An arginine juts from a helix of large ribosomal subunit protein bL12 from Solidesulfovibrio magneticus, just ahead of a short glycine-leucine-glycine loop. This is where our binder, an antibody Fv, sits. Every structure and every effect on binding described here is predicted by computer, not measured.

The target: MSEITKEQVVDFIANMTVLELSQFIKELEEKFGVSAAAPAMGMMMAAPAAGEAAPAEEEKTEFDVILTNAGGNKIAVIKVVRALTGLGLKEAKAKVDELPSSIKEAVSKAEAEDAKKQLEESGATCEIK

The starting design: VH: QVQLQESGPGLVKPSETLSLTCTVSGFSVKKYNLHWVRQAPGKGLEWLGVISIFGKTYYNTPFTSRLTISVDTSKNQFSLKLSSVTAADTAVYYCARQYNLAFDHWGQGTLVTVSS VL: EIVLTQSPDFQSVTPKEKVTITCRASQSVDDDLHWYQQKPDQSPKLLIKHASTLASGIPSRFSGSGSGTDFTLTINSLEAEDAATYYCQQSLDFIYTFGQGTKLEIK

Numbering runs sequentially along each chain. Antibody residues are marked heavy or light, and all others, like that arginine, Arg82, belong to the target. Each round makes substitutions in the working design, the best so far, and is compared with it.

Q: What happens on changing heavy lysine 31 to histidine and heavy asparagine 100 to glutamate?

A: Computed binding probably goes down, so neither is kept. Heavy position 31 loses its backbone hydrogen bond to Lys104, while heavy position 100 trades a bond to Gln118 for a backbone bond with Ala83. Heavy Tyr58 also loses some contact with the target's loop.

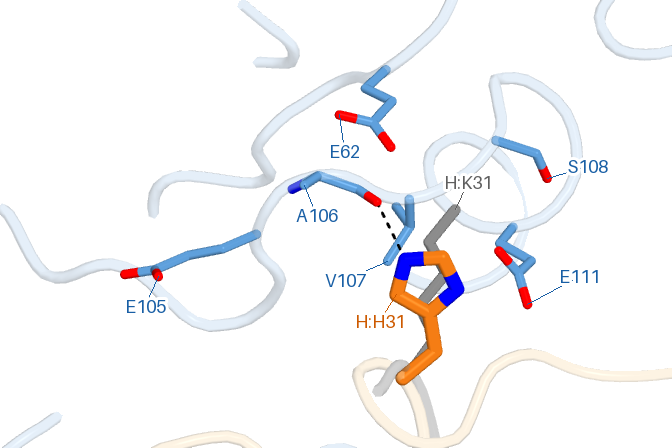
Heavy lysine 31 (gray, old) to histidine (orange, new), with target residues including Ala106 and Val107 in blue. Each close-up shows one of several predicted models, with close polar atoms joined by dashes; the discussion ignores those that don't recur across predictions.

Q: What about heavy tyrosine 32 to alanine with light serine 91 to aspartate?

A: Computed binding goes down, and the pair is dropped. Alanine cannot make the tyrosine's hydrogen bond to Glu111. Light Asp91 still bonds to Arg82 through its backbone, so its charge earns no salt bridge in return.

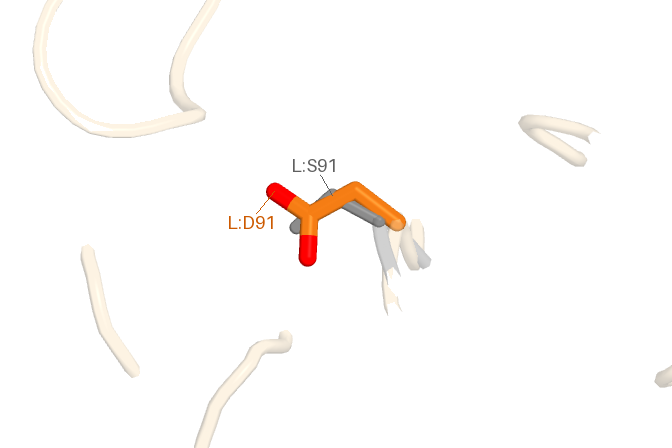
Light serine 91 to aspartate, with no target residue near enough to draw.

Q: How do heavy phenylalanine 54 to histidine, heavy glycine 55 to arginine and heavy asparagine 100 to serine fare?

A: They send computed binding far down, leaving no reliable pose, and are discarded. Heavy Phe54 had rested against Thr85, Leu87, Lys95, Ile103 and Glu105. A smaller, more polar ring may suit that partly greasy patch poorly, though the other substitutions could contribute.

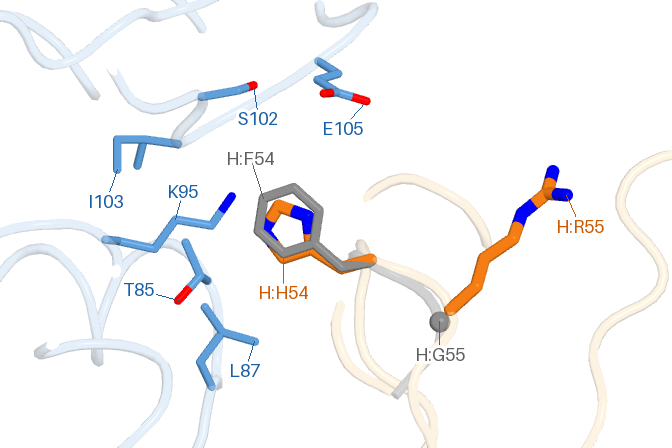
Heavy phenylalanine 54 to histidine and heavy glycine 55 to arginine, beside Leu87, Lys95 and Ile103.

Q: And heavy tyrosine 99 to leucine with light serine 91 to tryptophan?

A: Computed binding drops sharply, so the starting design stands. The complex cannot be modelled with confidence, but leucine lacks the hydroxyl that bonded to Asp114, and tryptophan may crowd Arg82.

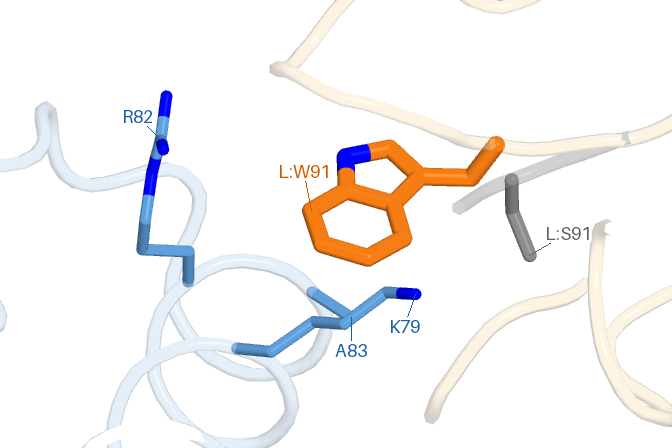
Light serine 91 to tryptophan near Lys79, Arg82 and Ala83, with the old binder overlaid on the new pose.

Q: What follows from heavy asparagine 100 to tyrosine, light aspartate 32 to tyrosine and light leucine 92 to glutamine?

A: Computed binding falls, and none is retained. Light Asp32 had salt bridges to Lys79 and Arg82, whereas tyrosine merely leans on Lys79. A new hydrogen bond from light Gln92 to Arg82 and contact between heavy Tyr100 and Ala83 apparently cannot replace that charge pairing.

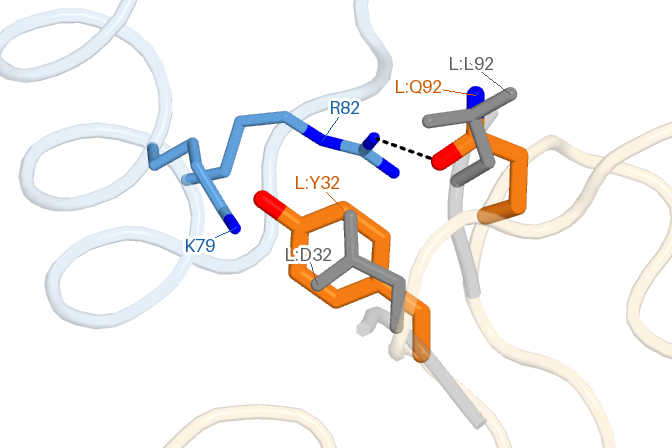
Light aspartate 32 to tyrosine and light leucine 92 to glutamine, with Lys79 and Arg82.

Q: Suppose we combine heavy phenylalanine 54 to histidine, heavy asparagine 100 to threonine and light phenylalanine 94 to tryptophan?

A: Computed binding goes down steeply, and the working design stays. With no trustworthy structure to inspect, disturbed packing at heavy position 54 is again a suspect.

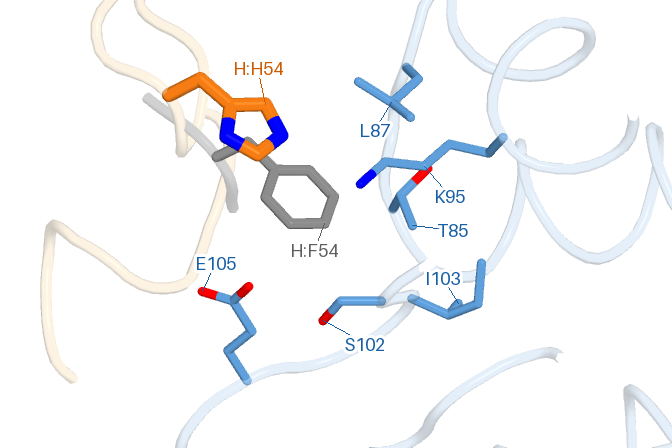
Heavy phenylalanine 54 to histidine, among Thr85, Leu87 and Ile103.

Q: What do heavy lysine 31 to histidine and light aspartate 93 to glutamate do?

A: Computed binding goes up slightly, and both enter the working design. Heavy His31 keeps the lysine's contacts with Lys104, Ala106 and Val107. Light Glu93 gives up the aspartate's hold on Leu89 and only grazes Arg82. These contacts do not explain the gain.

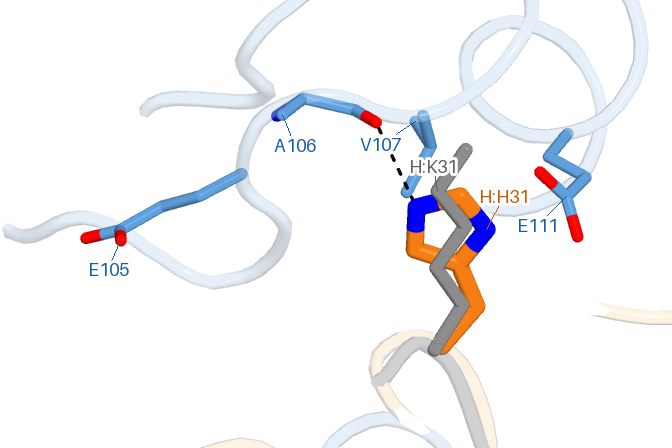
Heavy lysine 31 to histidine near Ala106 and Val107, with the old binder overlaid on the new pose.

Q: How about heavy serine 52 to aspartate, heavy tyrosine 58 to histidine and light phenylalanine 94 to tryptophan?

A: Computed binding edges up, and all three carry forward. The new side chains only brush the target's loop and Glu91, and the tyrosine's hydrogen bonds disappear. The benefit may be indirect: heavy Asn33 gains a bond to the Thr85 backbone, and heavy Leu101 settles against Arg82 and Gly86.

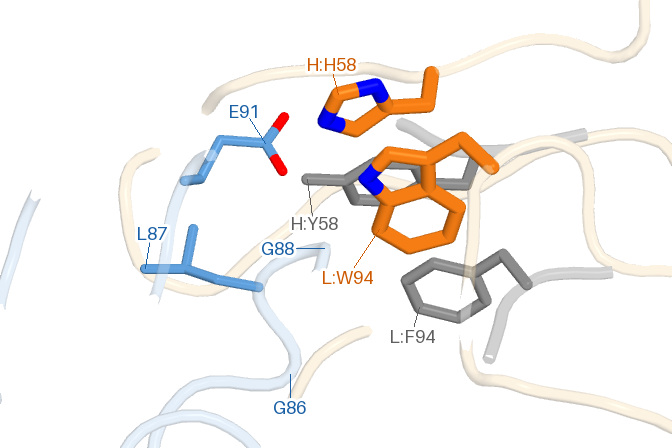
Heavy tyrosine 58 to histidine and light phenylalanine 94 to tryptophan, by Gly86, Leu87, Gly88 and Glu91.

Q: What comes of heavy lysine 30 to arginine and heavy phenylalanine 103 to isoleucine?

A: A small rise in computed binding brings both into the working design. Arginine preserves the salt bridge to Glu62, while heavy position 103 has no lasting target contact either way. Subtle repositioning may help, since heavy Phe54 picks up the target's Ser102 and Ile103, and heavy Asn33 bonds to the Gly86 backbone.

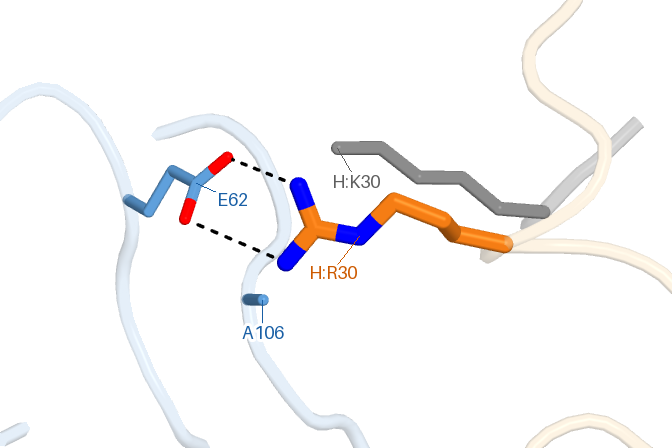
Heavy lysine 30 to arginine, with Glu62 and Ala106.

Q: Where do heavy phenylalanine 54 to asparagine and heavy leucine 101 to tyrosine lead?

A: Computed binding plunges, and both are set aside. No dependable pose emerges. Asparagine offers little of the ring's nonpolar surface, and tyrosine may fit badly where leucine met Arg82 and Gly86.

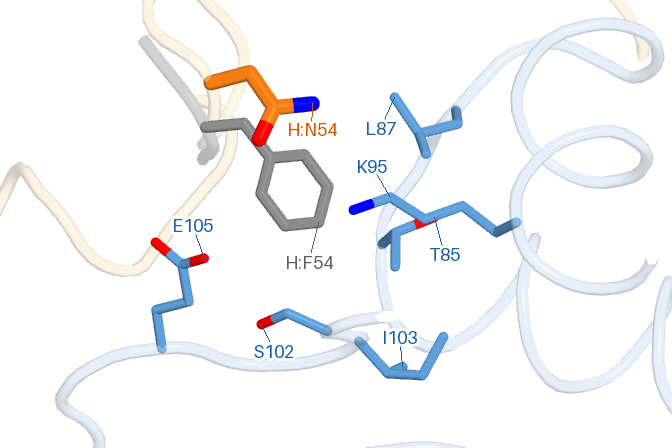
Heavy phenylalanine 54 to asparagine, beside Thr85, Leu87 and Lys95.

Q: And heavy phenylalanine 54 to threonine with light tryptophan 94 to lysine?

A: This pair also takes computed binding far down and is dropped. The antibody's placement is uncertain, perhaps because two aromatic side chains near the target's loop vanish together.

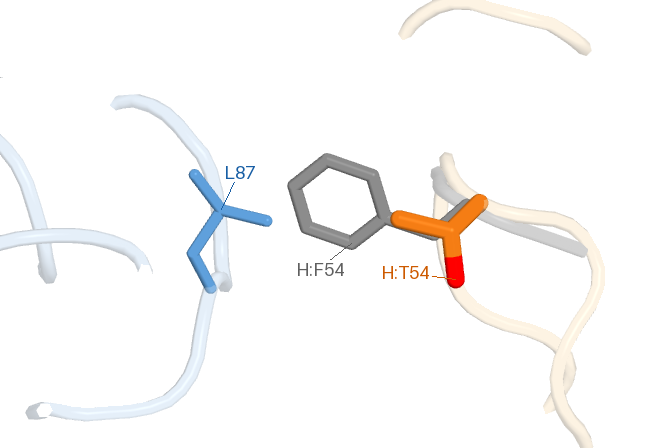
Heavy phenylalanine 54 to threonine near Leu87, with the old binder overlaid on the new pose.

Q: What is the effect of heavy histidine 31 to lysine, heavy glutamine 98 to glutamate and heavy leucine 101 to phenylalanine?

A: Computed binding goes down a long way, with no convincing pose, and nothing is kept. Lysine was tolerated earlier, so suspicion falls on the new charge or the larger ring, both at positions beside Gly86.

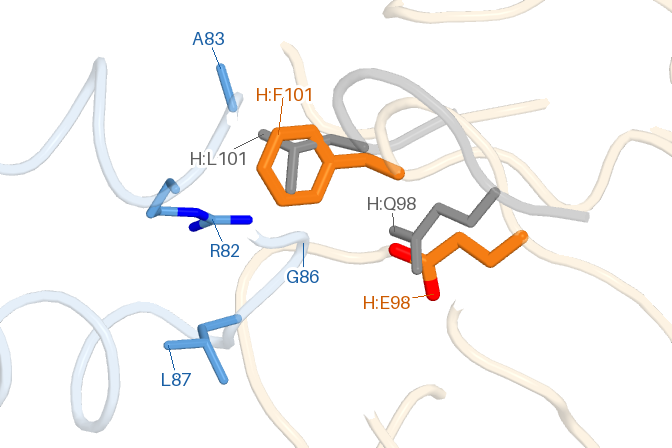
Heavy leucine 101 to phenylalanine and heavy glutamine 98 to glutamate, near Arg82 and Gly86.

Q: What happens with heavy isoleucine 53 to serine and heavy glutamine 98 to leucine?

A: Computed binding holds roughly level, and the working design is unchanged. Serine loses the isoleucine's contact with Thr85, while leucine skims Gly86 as glutamine did. New polar links from heavy Lys56 and heavy His58 to Glu91 may offset the loss.

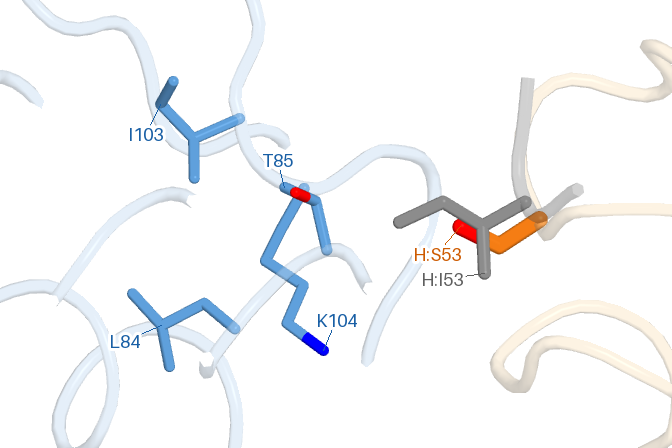
Heavy isoleucine 53 to serine, with Leu84, Thr85, Ile103 and Lys104.

Q: How do light leucine 92 to tryptophan and light tryptophan 94 to lysine turn out?

A: Down goes computed binding, and neither stays. Light position 92 keeps its backbone bond to Arg82 but loses the one with Leu89, and light Lys94 makes no lasting contact. Heavy Asn33 also lets go of Gly86, suggesting a looser fit around the loop.

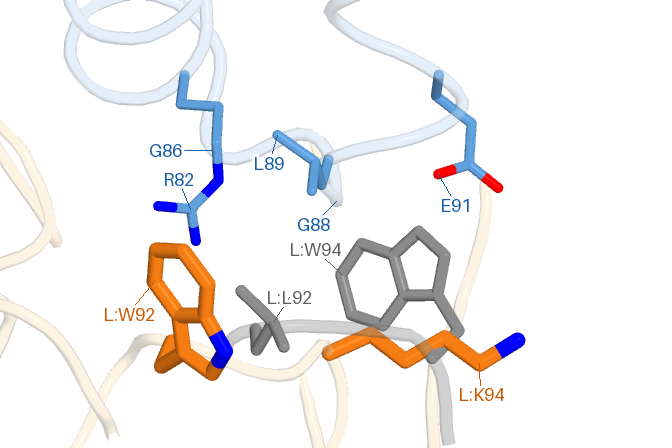
Light leucine 92 to tryptophan and light tryptophan 94 to lysine, near Arg82, Gly88 and Leu89.

Q: What about heavy phenylalanine 54 to glutamine, heavy asparagine 100 to tyrosine and light tryptophan 94 to asparagine?

A: A large fall in computed binding rules them out. The pose is too uncertain to read, but polar amides plausibly make poor replacements for the two aromatic side chains.

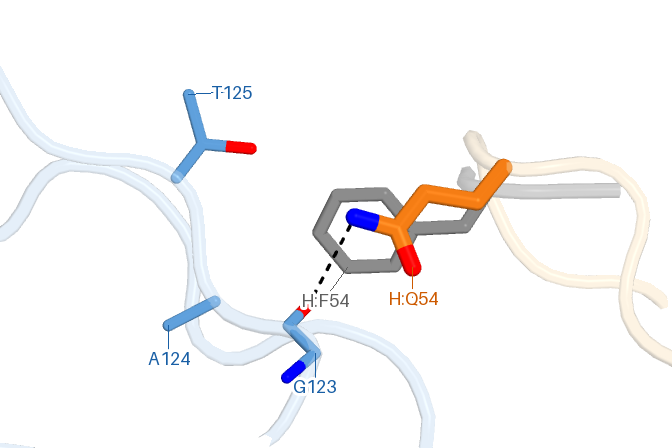
Heavy phenylalanine 54 to glutamine near Gly123, Ala124 and Thr125, with the old binder overlaid on the new pose.

Q: What results from heavy phenylalanine 54 to histidine, heavy histidine 58 to tyrosine and light isoleucine 95 to proline?

A: Computed binding goes down sharply, and the set is discarded. No clear pose forms. The phenylalanine's loss is a likely cause, though proline could also reshape its light-chain loop.

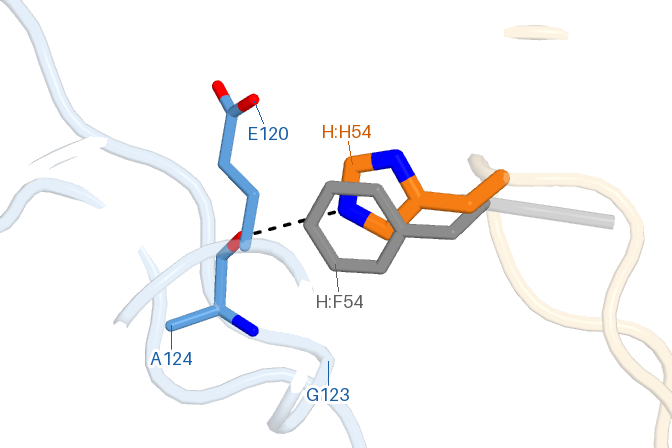
Heavy phenylalanine 54 to histidine near Glu120, Gly123 and Ala124, with the old binder overlaid on the new pose.

Q: And heavy arginine 30 to histidine, heavy phenylalanine 54 to leucine and heavy histidine 58 to tyrosine?

A: Computed binding again drops steeply, without a reliable pose, so the working design stands. Leucine is greasy but lacks a flat ring, hinting that shape matters too. Histidine, usually neutral, is also unlikely to sustain the arginine's salt bridge to Glu62.

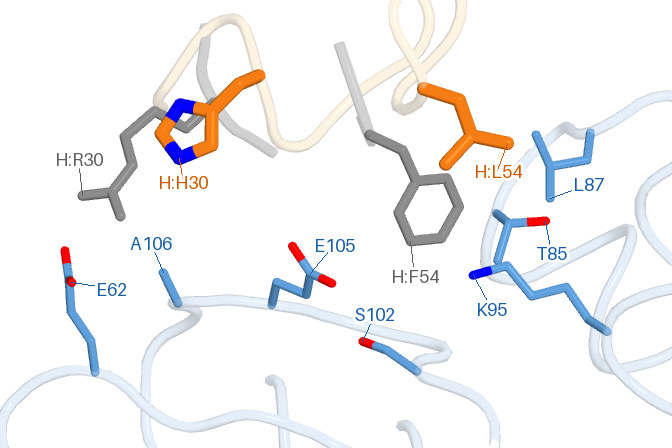
Heavy phenylalanine 54 to leucine and heavy arginine 30 to histidine, with Glu62, Leu87 and Lys95.

Q: What do heavy asparagine 100 to glutamate, heavy alanine 102 to tyrosine and light valine 29 to isoleucine do?

A: Computed binding goes up greatly, and all three are kept. Heavy Glu100 just brushes Arg82, Ala83 and Gly86, where asparagine grazed only Ala83; the other two make no steady contact. Elsewhere, heavy Asp52 now rests on Leu87, heavy Gln98 bonds to the Gly86 backbone, and light Leu92 presses against Leu89. The substitutions may help by shaping the antibody's loops, but none can be credited alone.

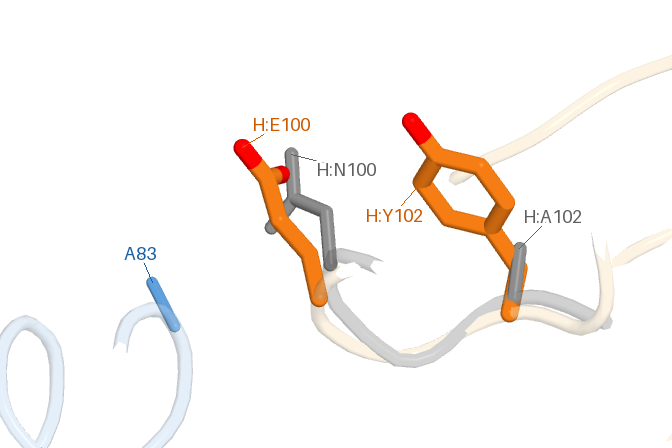
Heavy asparagine 100 to glutamate and heavy alanine 102 to tyrosine near Ala83, with the old binder overlaid on the new pose.

That round yields the best design overall, with a confidently modelled interface and computed binding far above the start.

Its sequence: VH: QVQLQESGPGLVKPSETLSLTCTVSGFSVRHYNLHWVRQAPGKGLEWLGVIDIFGKTHYNTPFTSRLTISVDTSKNQFSLKLSSVTAADTAVYYCARQYELYIDHWGQGTLVTVSS VL: EIVLTQSPDFQSVTPKEKVTITCRASQSIDDDLHWYQQKPDQSPKLLIKHASTLASGIPSRFSGSGSGTDFTLTINSLEAEDAATYYCQQSLEWIYTFGQGTKLEIK

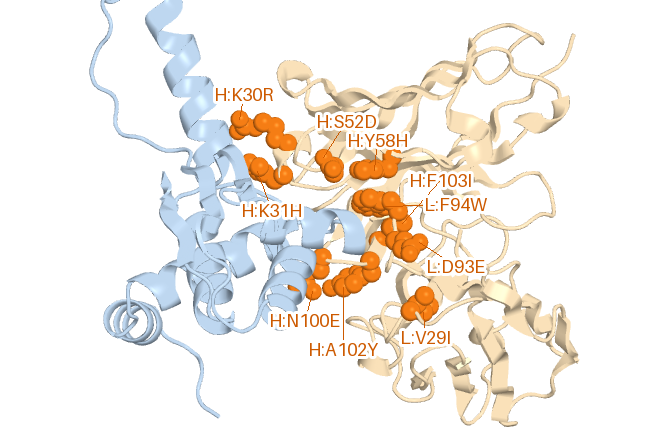
The final complex, with the target pale blue, the binder pale orange and side chains that differ from the start as orange spheres.

So what does this target want? The predictions favor phenylalanine at heavy 54, spread across the patch around Leu87 and Ile103, and leucine at heavy 101, against Arg82 and Gly86. Every round replacing either sends computed binding far down, although neither is changed alone. They also favor matched charges: light Asp32 opposite Arg82, and a positive side chain at heavy 30 opposite Glu62.

Much of the remaining interface runs through backbones. Light Ser91 and light Leu92 use theirs to hold Arg82, heavy Asn33 and heavy Gln98 bond to the target's backbone around Gly86, and heavy His31 reaches that of Ala106. The models leave room for gains in the supporting residues around these contacts. They argue against lysine in place of the aromatic at light 94, larger rings at heavy 101, losing the charge at light 32 and, most consistently, smaller or more polar side chains at heavy 54.